# Variants of a minibinder against a bacterial winged helix DNA-binding protein

The target is a bacterial winged helix DNA-binding protein.

Target sequence: MQDRESWTTGSLVWHLSLRWRAGIDRALTPLGLTHAQYSVLAPLHTLVRAGDRPSQRELAEQTGLQPIYISKLVRALERGGFVSSERDPRDARAVRLDLTEQGHRIALRAKDIVQQLDHENTRALRGKGDHELVELHRALSALLDATDAADE

Starting binder sequence: SMELYRALLEEIDRIIREIDDPEEIARAIDQAVFNFMTEVERRIREADSDEEVEALKRVQDLGLALFFAFLFFASLLFNQ

Predicted structure:
């Protein structure tokens, strides 16, 4: 184990994200999903359940992923039978995204699995009203807010 | 030292544009960031001055911000 005291905050977050992402990939394998596919499927499921049929551009804005990458992930999800699309009647160059019935079922199961992993991944910070976990959420949220403002 | 950041930025852009498989894109970006981190850490160990170390740490932070903006936090939106 390397001396983490010498790591930057960014390096700590990066190493943690790699380990958590690997865990998500392993847990989602039985469903035929990868972490990358999940990163699109989950927010799409939320939007569709709310009655929306988002475009790829709208999904890119919601997720923060680049439009070109979203396009490639959507294509993979369509090939997997989870996502369907139809032309936007108001803009022939745009496509509206929906979930297939299988996509709905798999998204629900994947969200449950990932939520359970999040609980397990944060176990070391739980206890005494989850004070440490609450403070971590606050710190990460503040860093995300600052990062979003810098991108402006 | 800024050449490391510029090289990483160019590499990530090339990966996303040239590779069709989004899973291969994710793995290639992970490798590019790993190589970048390894080289920056090596330069920090070999630096002759505190000023050089601080400049390299700023370059490291820029590279990590680029990686995080690309892939990391989208995967944490799983419980929407």
């Amino acid at each position: 184990m390397q001396d983490r005291e010498s790591w930057t905050t960014g390096s700590l977050v990066w190493h943690l994200s790699l380990r958590w992402r690997a865990g998500i990939d392993r847990a989602l394998t039985p469903l035929g999903l990868t972490h990358a596919q999940y990163s699109v499927l989950a927010p799409l499921h939320t939007l569709v359940r709310a009655g929306d049929r988002p475009s790829q551009r709208e999904l890119a804005e919601q997720t923060g992923l680049q439009p070109i990458y979203i396009s490639k992930l959507v294509r993979a999800l369509e090939r997997g039978g989870f996502v369907s699309s139809e032309r936007d009647p108001r803009d022939a160059r745009a496509v509206r995204l929906d979930l297939t019935e299988q996509g709905h079922r798999i998204a629900l199961r994947a969200k449950d699995i990932v939520q359970q992993l999040d609980h397990e991944n944060t176990r070391a910070l739980r206890g005494k009203g989850d004070h440490e976990l609450v403070e971590l959420h606050r710190a990460l949220s503040a860093l995300l807010d600052a990062t979003d403002a810098a991108d402006e | 030292s800024m050449e490391l950041y510029r090289a990483l930025l160019e590499e990530i852009d090339r990966i996303i544009r040239e590779i069709d498989d989004p899973e291969e894109i994710a793995r290639a970006i992970d490798q590019a960031v790993f190589n970048f981190m390894t080289e920056v850490e090596r330069r920090i160990r070999e630096a002759d001055s505190d000023e050089e170390v601080e400049a390299l740490k700023r370059v490291q932070d820029l590279g990590l911000a680029l990686f995080f903006a690309f892939l990391f936090f989208a995967s944490l939106l799983f419980n929407q």

Binding has not been measured, and every structure and outcome described here is a computed prediction.

## S to I at position 75

Binder S75, in helix 3, only grazes target Y38. Isoleucine is predicted to strengthen binding, and the mutant becomes the running best. I75 makes no lasting target contact in this model, but binder F67 gains target S17 while binder V33 loses target W14. The benefit may be indirect, through the seating of helix 3.

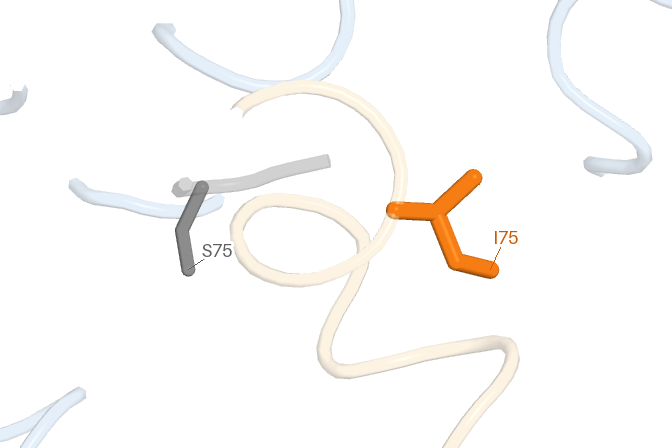
S to I at position 75, with the old side chain gray and the new one orange; target residues, otherwise blue, are too distant to be drawn. These views use one predicted model apiece and draw its polar contacts as dashes; the description keeps to bonds found in a majority of the models.

## E to Y at position 23

Binder E23, in helix 2, lies against target T34 and hydrogen bonds to it. Tyrosine is predicted to weaken binding greatly, so E23 stays. The mutant cannot be placed reliably on the target, possibly because a bulky ring cannot reproduce the glutamate's polar contact.

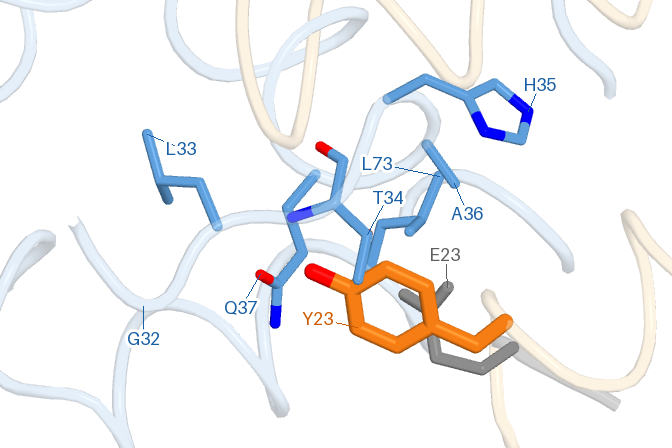
E to Y at position 23, with target T34, H35 and Q37.

## F to T at position 72

Binder F72 has no consistent target contact in the running best. The change is predicted to destabilize the complex severely and is dropped. No dependable binding geometry emerges. The contacts do not explain this, though a small, β-branched residue may support helix 3 poorly.

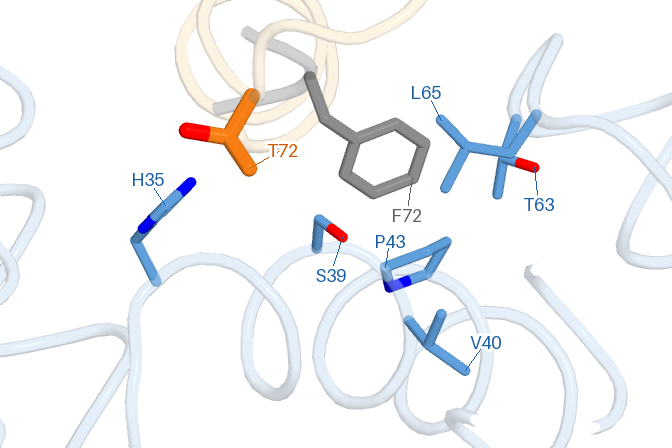
F to T at position 72, with target H35, S39 and L65.

## A to R at position 26 and F to Y at position 73

Binder A26 brushes target A36 and Y69, while binder F73 rests on target W20. Together the changes are predicted to impair binding greatly, and neither is kept. The binder's placement becomes uncertain. Arginine may crowd the interface, but its effect cannot be separated from the tyrosine's.

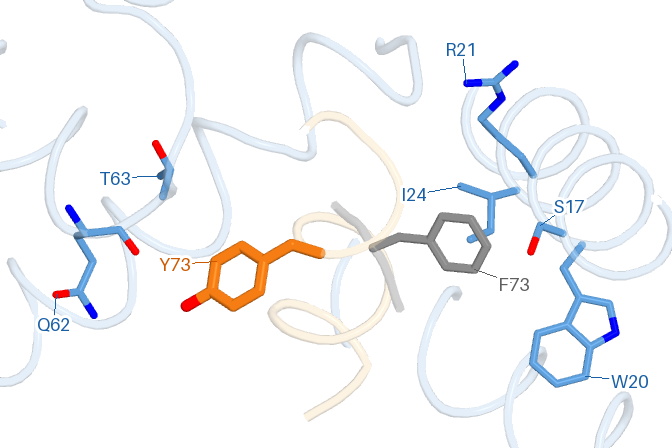
F to Y at position 73, with target W20, R21 and T63.

## D to E at position 20 and F to I at position 68

Binder D20, in a loop, just reaches target K72, and binder F68 sits against target V13 and L144. The pair is predicted to weaken binding, leaving the running best unchanged. E20 forms a salt bridge with target R75, while I68 retains only V13. Losing the aromatic ring may cost more than the salt bridge returns, although neither change is tested alone.

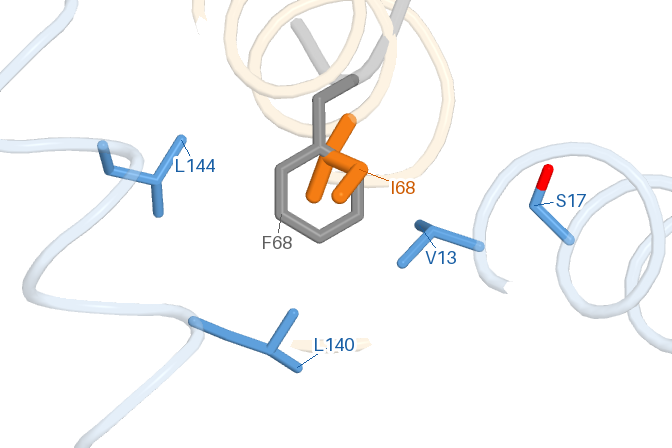
F to I at position 68, with target V13, L140 and L144.

## L to W at position 77

Binder L77 makes no persistent contact with the target. Predicted binding is about the same with tryptophan, and leucine stays. W77 also finds no regular partner, which probably leaves its larger surface unused.

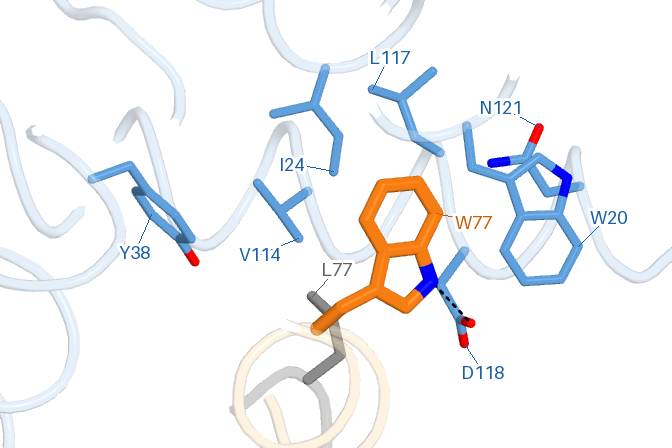
L to W at position 77, with target W20, Y38 and V114.

## L to A at position 64

Binder L64, in helix 3, packs against target G10, V13 and W14. Alanine is predicted to stabilize the complex greatly and enters the running best. A64 touches the same three residues. Binder Y5, L9 and V33 gain contacts with target A150, D151 and W14, respectively, while binder E41 loses a hydrogen bond to target S11. A methyl group probably lets the helix settle closer to the target's glycine, bringing other positions within reach.

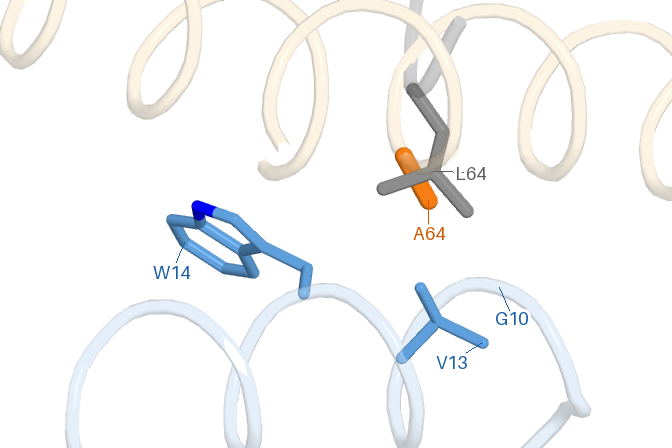
L to A at position 64, with target G10, V13 and W14.

## P to W at position 22 and F to I at position 72

Binder P22 contacts target Y69, K72 and L73, with a backbone hydrogen bond to Y69. Binder F72 now lies against target S17, W20 and I24. This mutant is predicted to impair binding severely and is set aside. Its position on the target is unresolved. Crowding at 22 or loss of the ring at 72 could each be responsible.

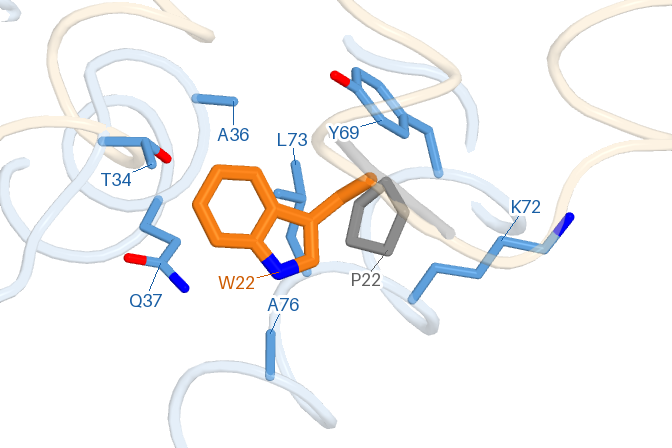
P to W at position 22, with target Y69, K72 and L73.

## D to L at position 61 and A to K at position 69

Binder D61 hydrogen bonds to the backbone of target G10 and touches target L143; binder A69 skims target L144. The combination is predicted to improve binding, and both changes are carried forward. L61 packs against target T9, G10 and L143. K69 lies along L144 and forms salt bridges with target D148 and D151. Better nonpolar packing and charge pairing are both plausible contributors, in unknown proportions.

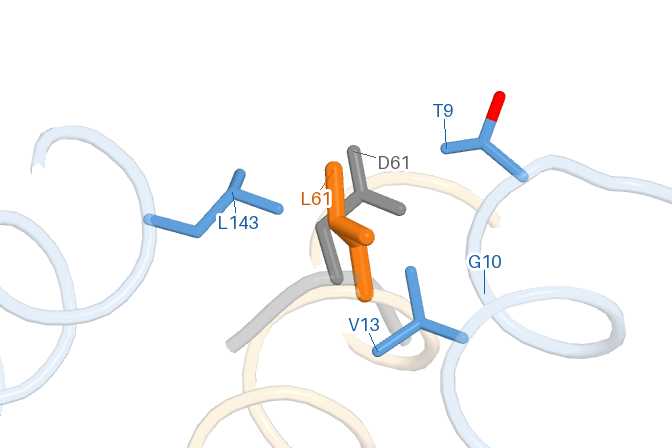
D to L at position 61, with target T9, G10 and L143.

## A to K at position 64

Binder A64 nestles against target G10, V13 and W14. Lysine is predicted to destabilize the complex greatly, so alanine remains. K64 keeps only W14, and the binder shifts, gaining contacts with target G64 and K111 but losing those of helix 1 with target A150 and D151. As with leucine, the side chain appears too large for a close approach.

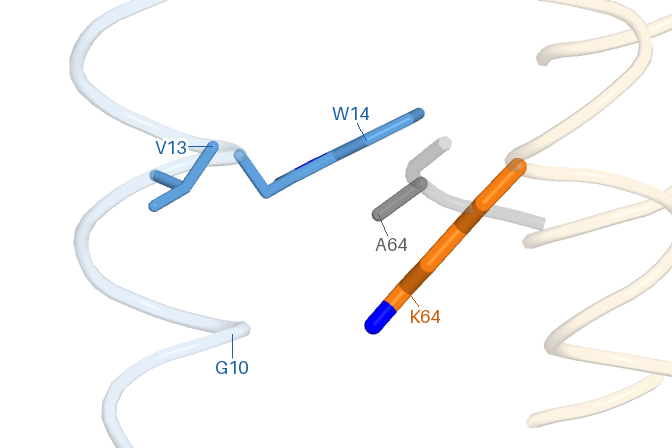
A to K at position 64, with target G10, V13 and W14.

## F to E at position 34

Binder F34, in helix 2, leans on target W14. The change leaves predicted binding essentially level and is not adopted. E34 still touches W14, suggesting that this contact does not require an aromatic ring.

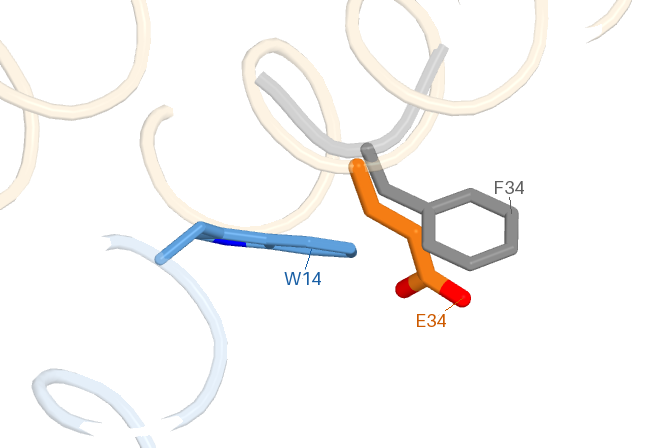
F to E at position 34, with target W14.

## M to Y at position 37

Binder M37 also rests against target W14. Tyrosine is predicted to weaken binding, and the running best keeps methionine. Y37 retains the contact, so the cause is unclear; a rigid ring may adapt to the indole less well than a flexible chain.

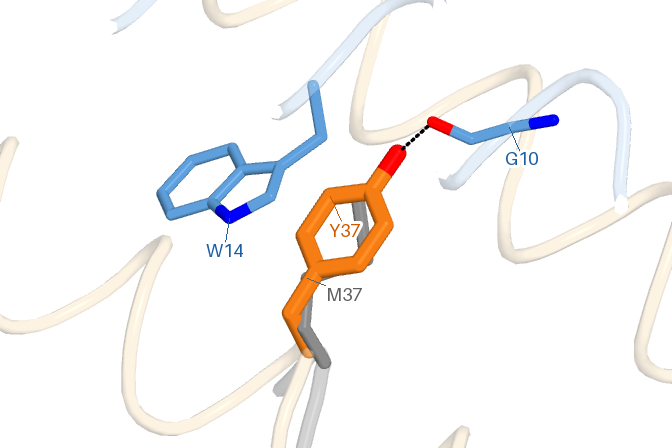
M to Y at position 37, with target G10 and W14.

## R to K at position 6 and L to Q at position 76

Binder R6, in helix 1, hydrogen bonds to the backbone of target A150, whereas binder L76 has no stable target partner. The mutant is predicted to bind about as well as the running best, which stands. K6 preserves the bond, Q76 remains unengaged, and binder L71 gains target W20. The result fits a conservative exchange paired with one outside the contact surface.

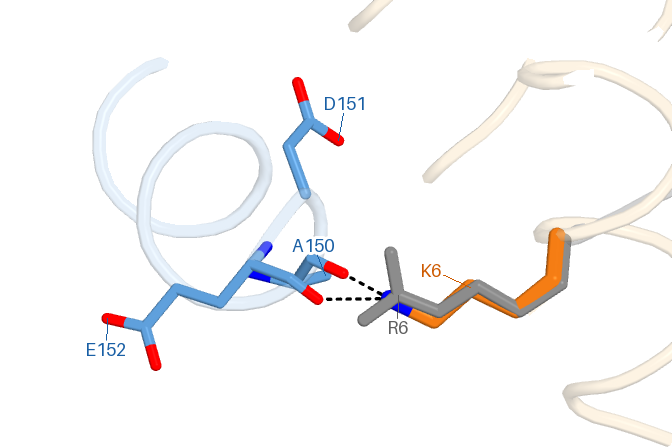
R to K at position 6, with target A150, D151 and E152.

## K to W at position 69

Binder K69 touches target L144 and pairs with target D148 and D151. The change is predicted to impair binding and is discarded. W69 contacts target G64 and L144, but both salt bridges disappear, and binder F68 loses L144. This acidic patch seems to favor a positive charge over added hydrophobic bulk.

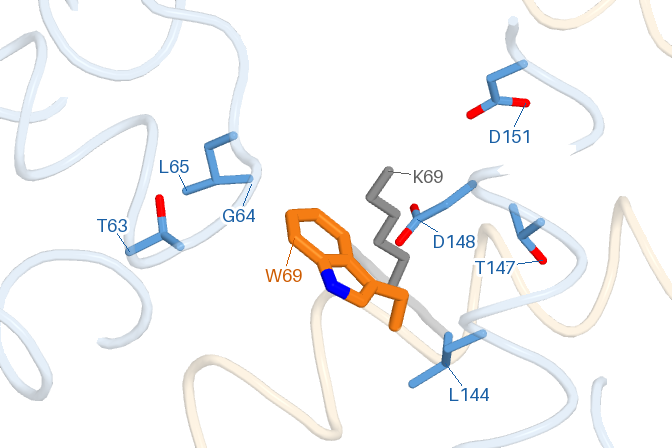
K to W at position 69, with target L144, D148 and D151.

## F to Q at position 73

Binder F73 has no sustained target contact in the running best. Glutamine is predicted to strengthen binding and is retained. Q73 hydrogen bonds to the backbone of target T63, which binder A74 now touches. Binder K69 and L71 gain hydrogen bonds to target T147 and H35, respectively, though binder P22, F68 and F70 give up some contacts. The amide probably helps by engaging a polar backbone group that phenylalanine cannot satisfy.

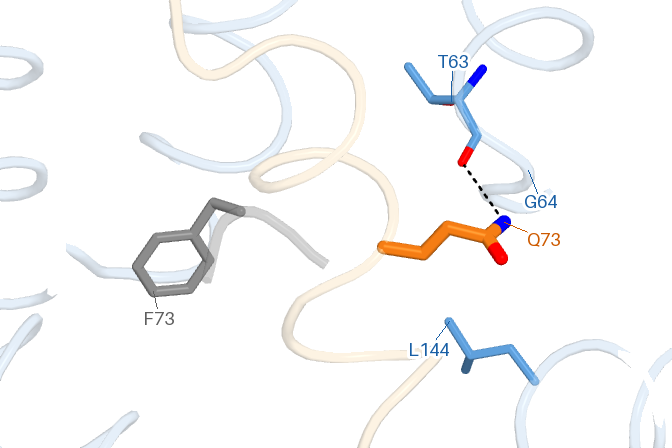
F to Q at position 73, with target T63, G64 and L144.

## I to L at position 16 and L to Q at position 71

Binder I16 contacts target Q66, I68 and Y69, with a backbone hydrogen bond to target K72. Binder L71 contacts target S17, R21 and H35, with a backbone hydrogen bond to H35. The predicted stability of the complex hardly moves, and neither change is kept. L16 loses I68, while Q71 loses S17 and adds a hydrogen bond to R21. Most contacts survive, and small gains and losses may cancel.

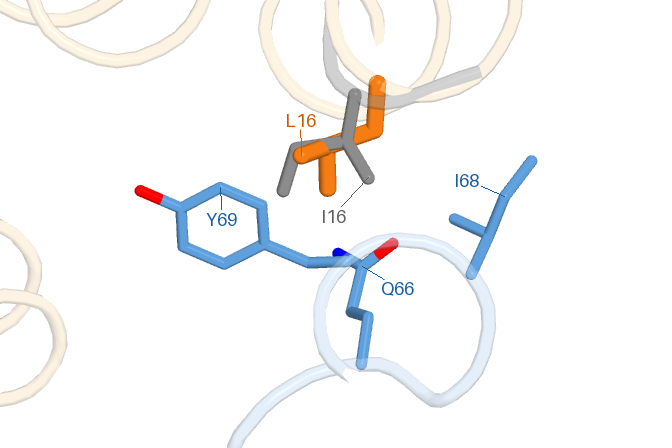
I to L at position 16, with target Q66, I68 and Y69.

## M to R at position 37

Binder M37 still packs against target W14. With arginine, the mutant is predicted to destabilize the complex, so methionine stays. R37 keeps W14 and adds a hydrogen bond to target H15; among shifts elsewhere, binder F78 loses target L47. Taken with the tyrosine result, this suggests that the site prefers a moderately sized nonpolar chain.

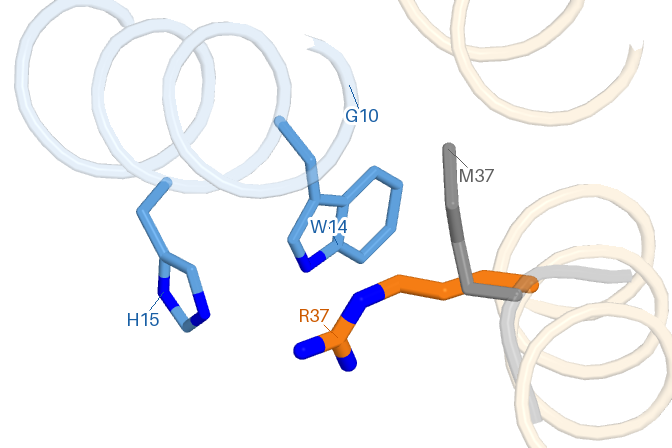
M to R at position 37, with target G10, W14 and H15.

## N to S at position 79

Binder N79, in the C-terminal loop, makes only glancing contact with target Y38 and Q115. Serine is predicted to weaken binding greatly and is not carried forward. S79 has no regular partner. Although some contacts appear elsewhere, binder K69 loses its salt bridge to target D151, and binder L71 loses target S17 and its backbone hydrogen bond to target H35. Local contacts do not explain so large an effect; helix 3 may sit differently.

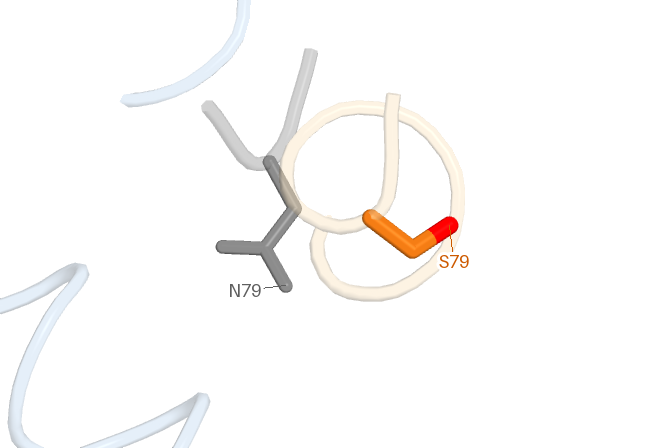
N to S at position 79, with no target residue near enough to be drawn.

## L to H at position 71

Binder L71 lies against target S17, R21 and H35 and has a backbone hydrogen bond to H35. Histidine is predicted to impair binding, so leucine is retained. H71 keeps the R21 and H35 contacts and adds a hydrogen bond to R21, but loses S17. Glutamine makes the same trade in its double mutant without a net penalty, so the rigid ring may be the difficulty.

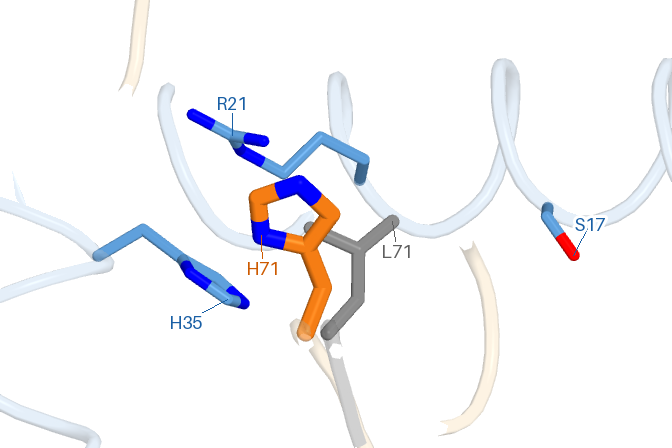
L to H at position 71, with target S17, R21 and H35.

## The combined changes at positions 61, 64, 69, 73 and 75

The overall best design carries D to L at position 61, L to A at position 64, A to K at position 69, F to Q at position 73 and S to I at position 75. Together these are predicted to strengthen binding greatly over the start, and the interface is modelled with confidence.

Final binder sequence: SMELYRALLEEIDRIIREIDDPEEIARAIDQAVFNFMTEVERRIREADSDEEVEALKRVQLLGAALFFKFLFQAILLFNQ

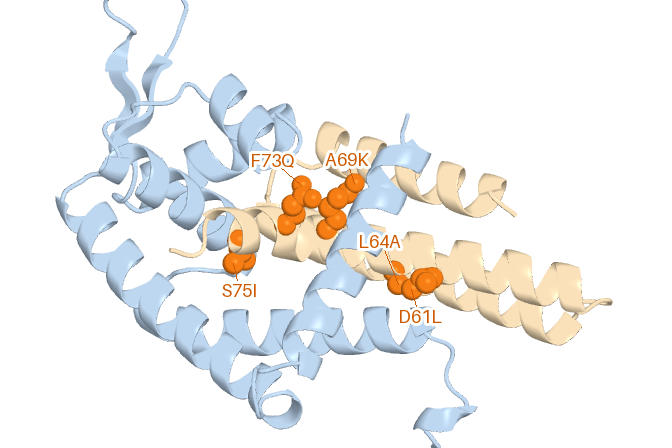
The whole final complex, with the target pale blue, the binder pale orange and side chains that differ from the start as orange spheres.

## What this target wants from a binder

The predictions favor an interface carried mainly by binder helix 3. The clearest preference is for a small residue at 64, facing target G10, V13 and W14. Leucine at 61 and lysine at 69 are favored as a pair, with the lysine reaching target D148 and D151. Glutamine suits 73, beside the backbone of target T63, and isoleucine suits 75, which meets target Y38 and S39 in the final model. The models also favor keeping binder L71, F72 against target S17, W20, R21 and I24, and N79 despite its sparse contacts.

On helix 2, they favor E23 against target T34 and M37 against target W14. Support for binder P22 and F68 comes only from double mutants. Binder D30, paired with target R21, and binder F78, against target P43, T46 and L47, belong to the interface but are untested. Positions 6, 16, 34, 76 and 77 tolerate the changes tried.

The predictions disfavor long side chains at 64, tyrosine at 23, tyrosine or arginine at 37, tryptophan at 69, histidine at 71, loss of the ring at 72 and serine at 79. At 37 and 71, an added hydrogen bond brings no predicted advantage over a nonpolar side chain that already fits.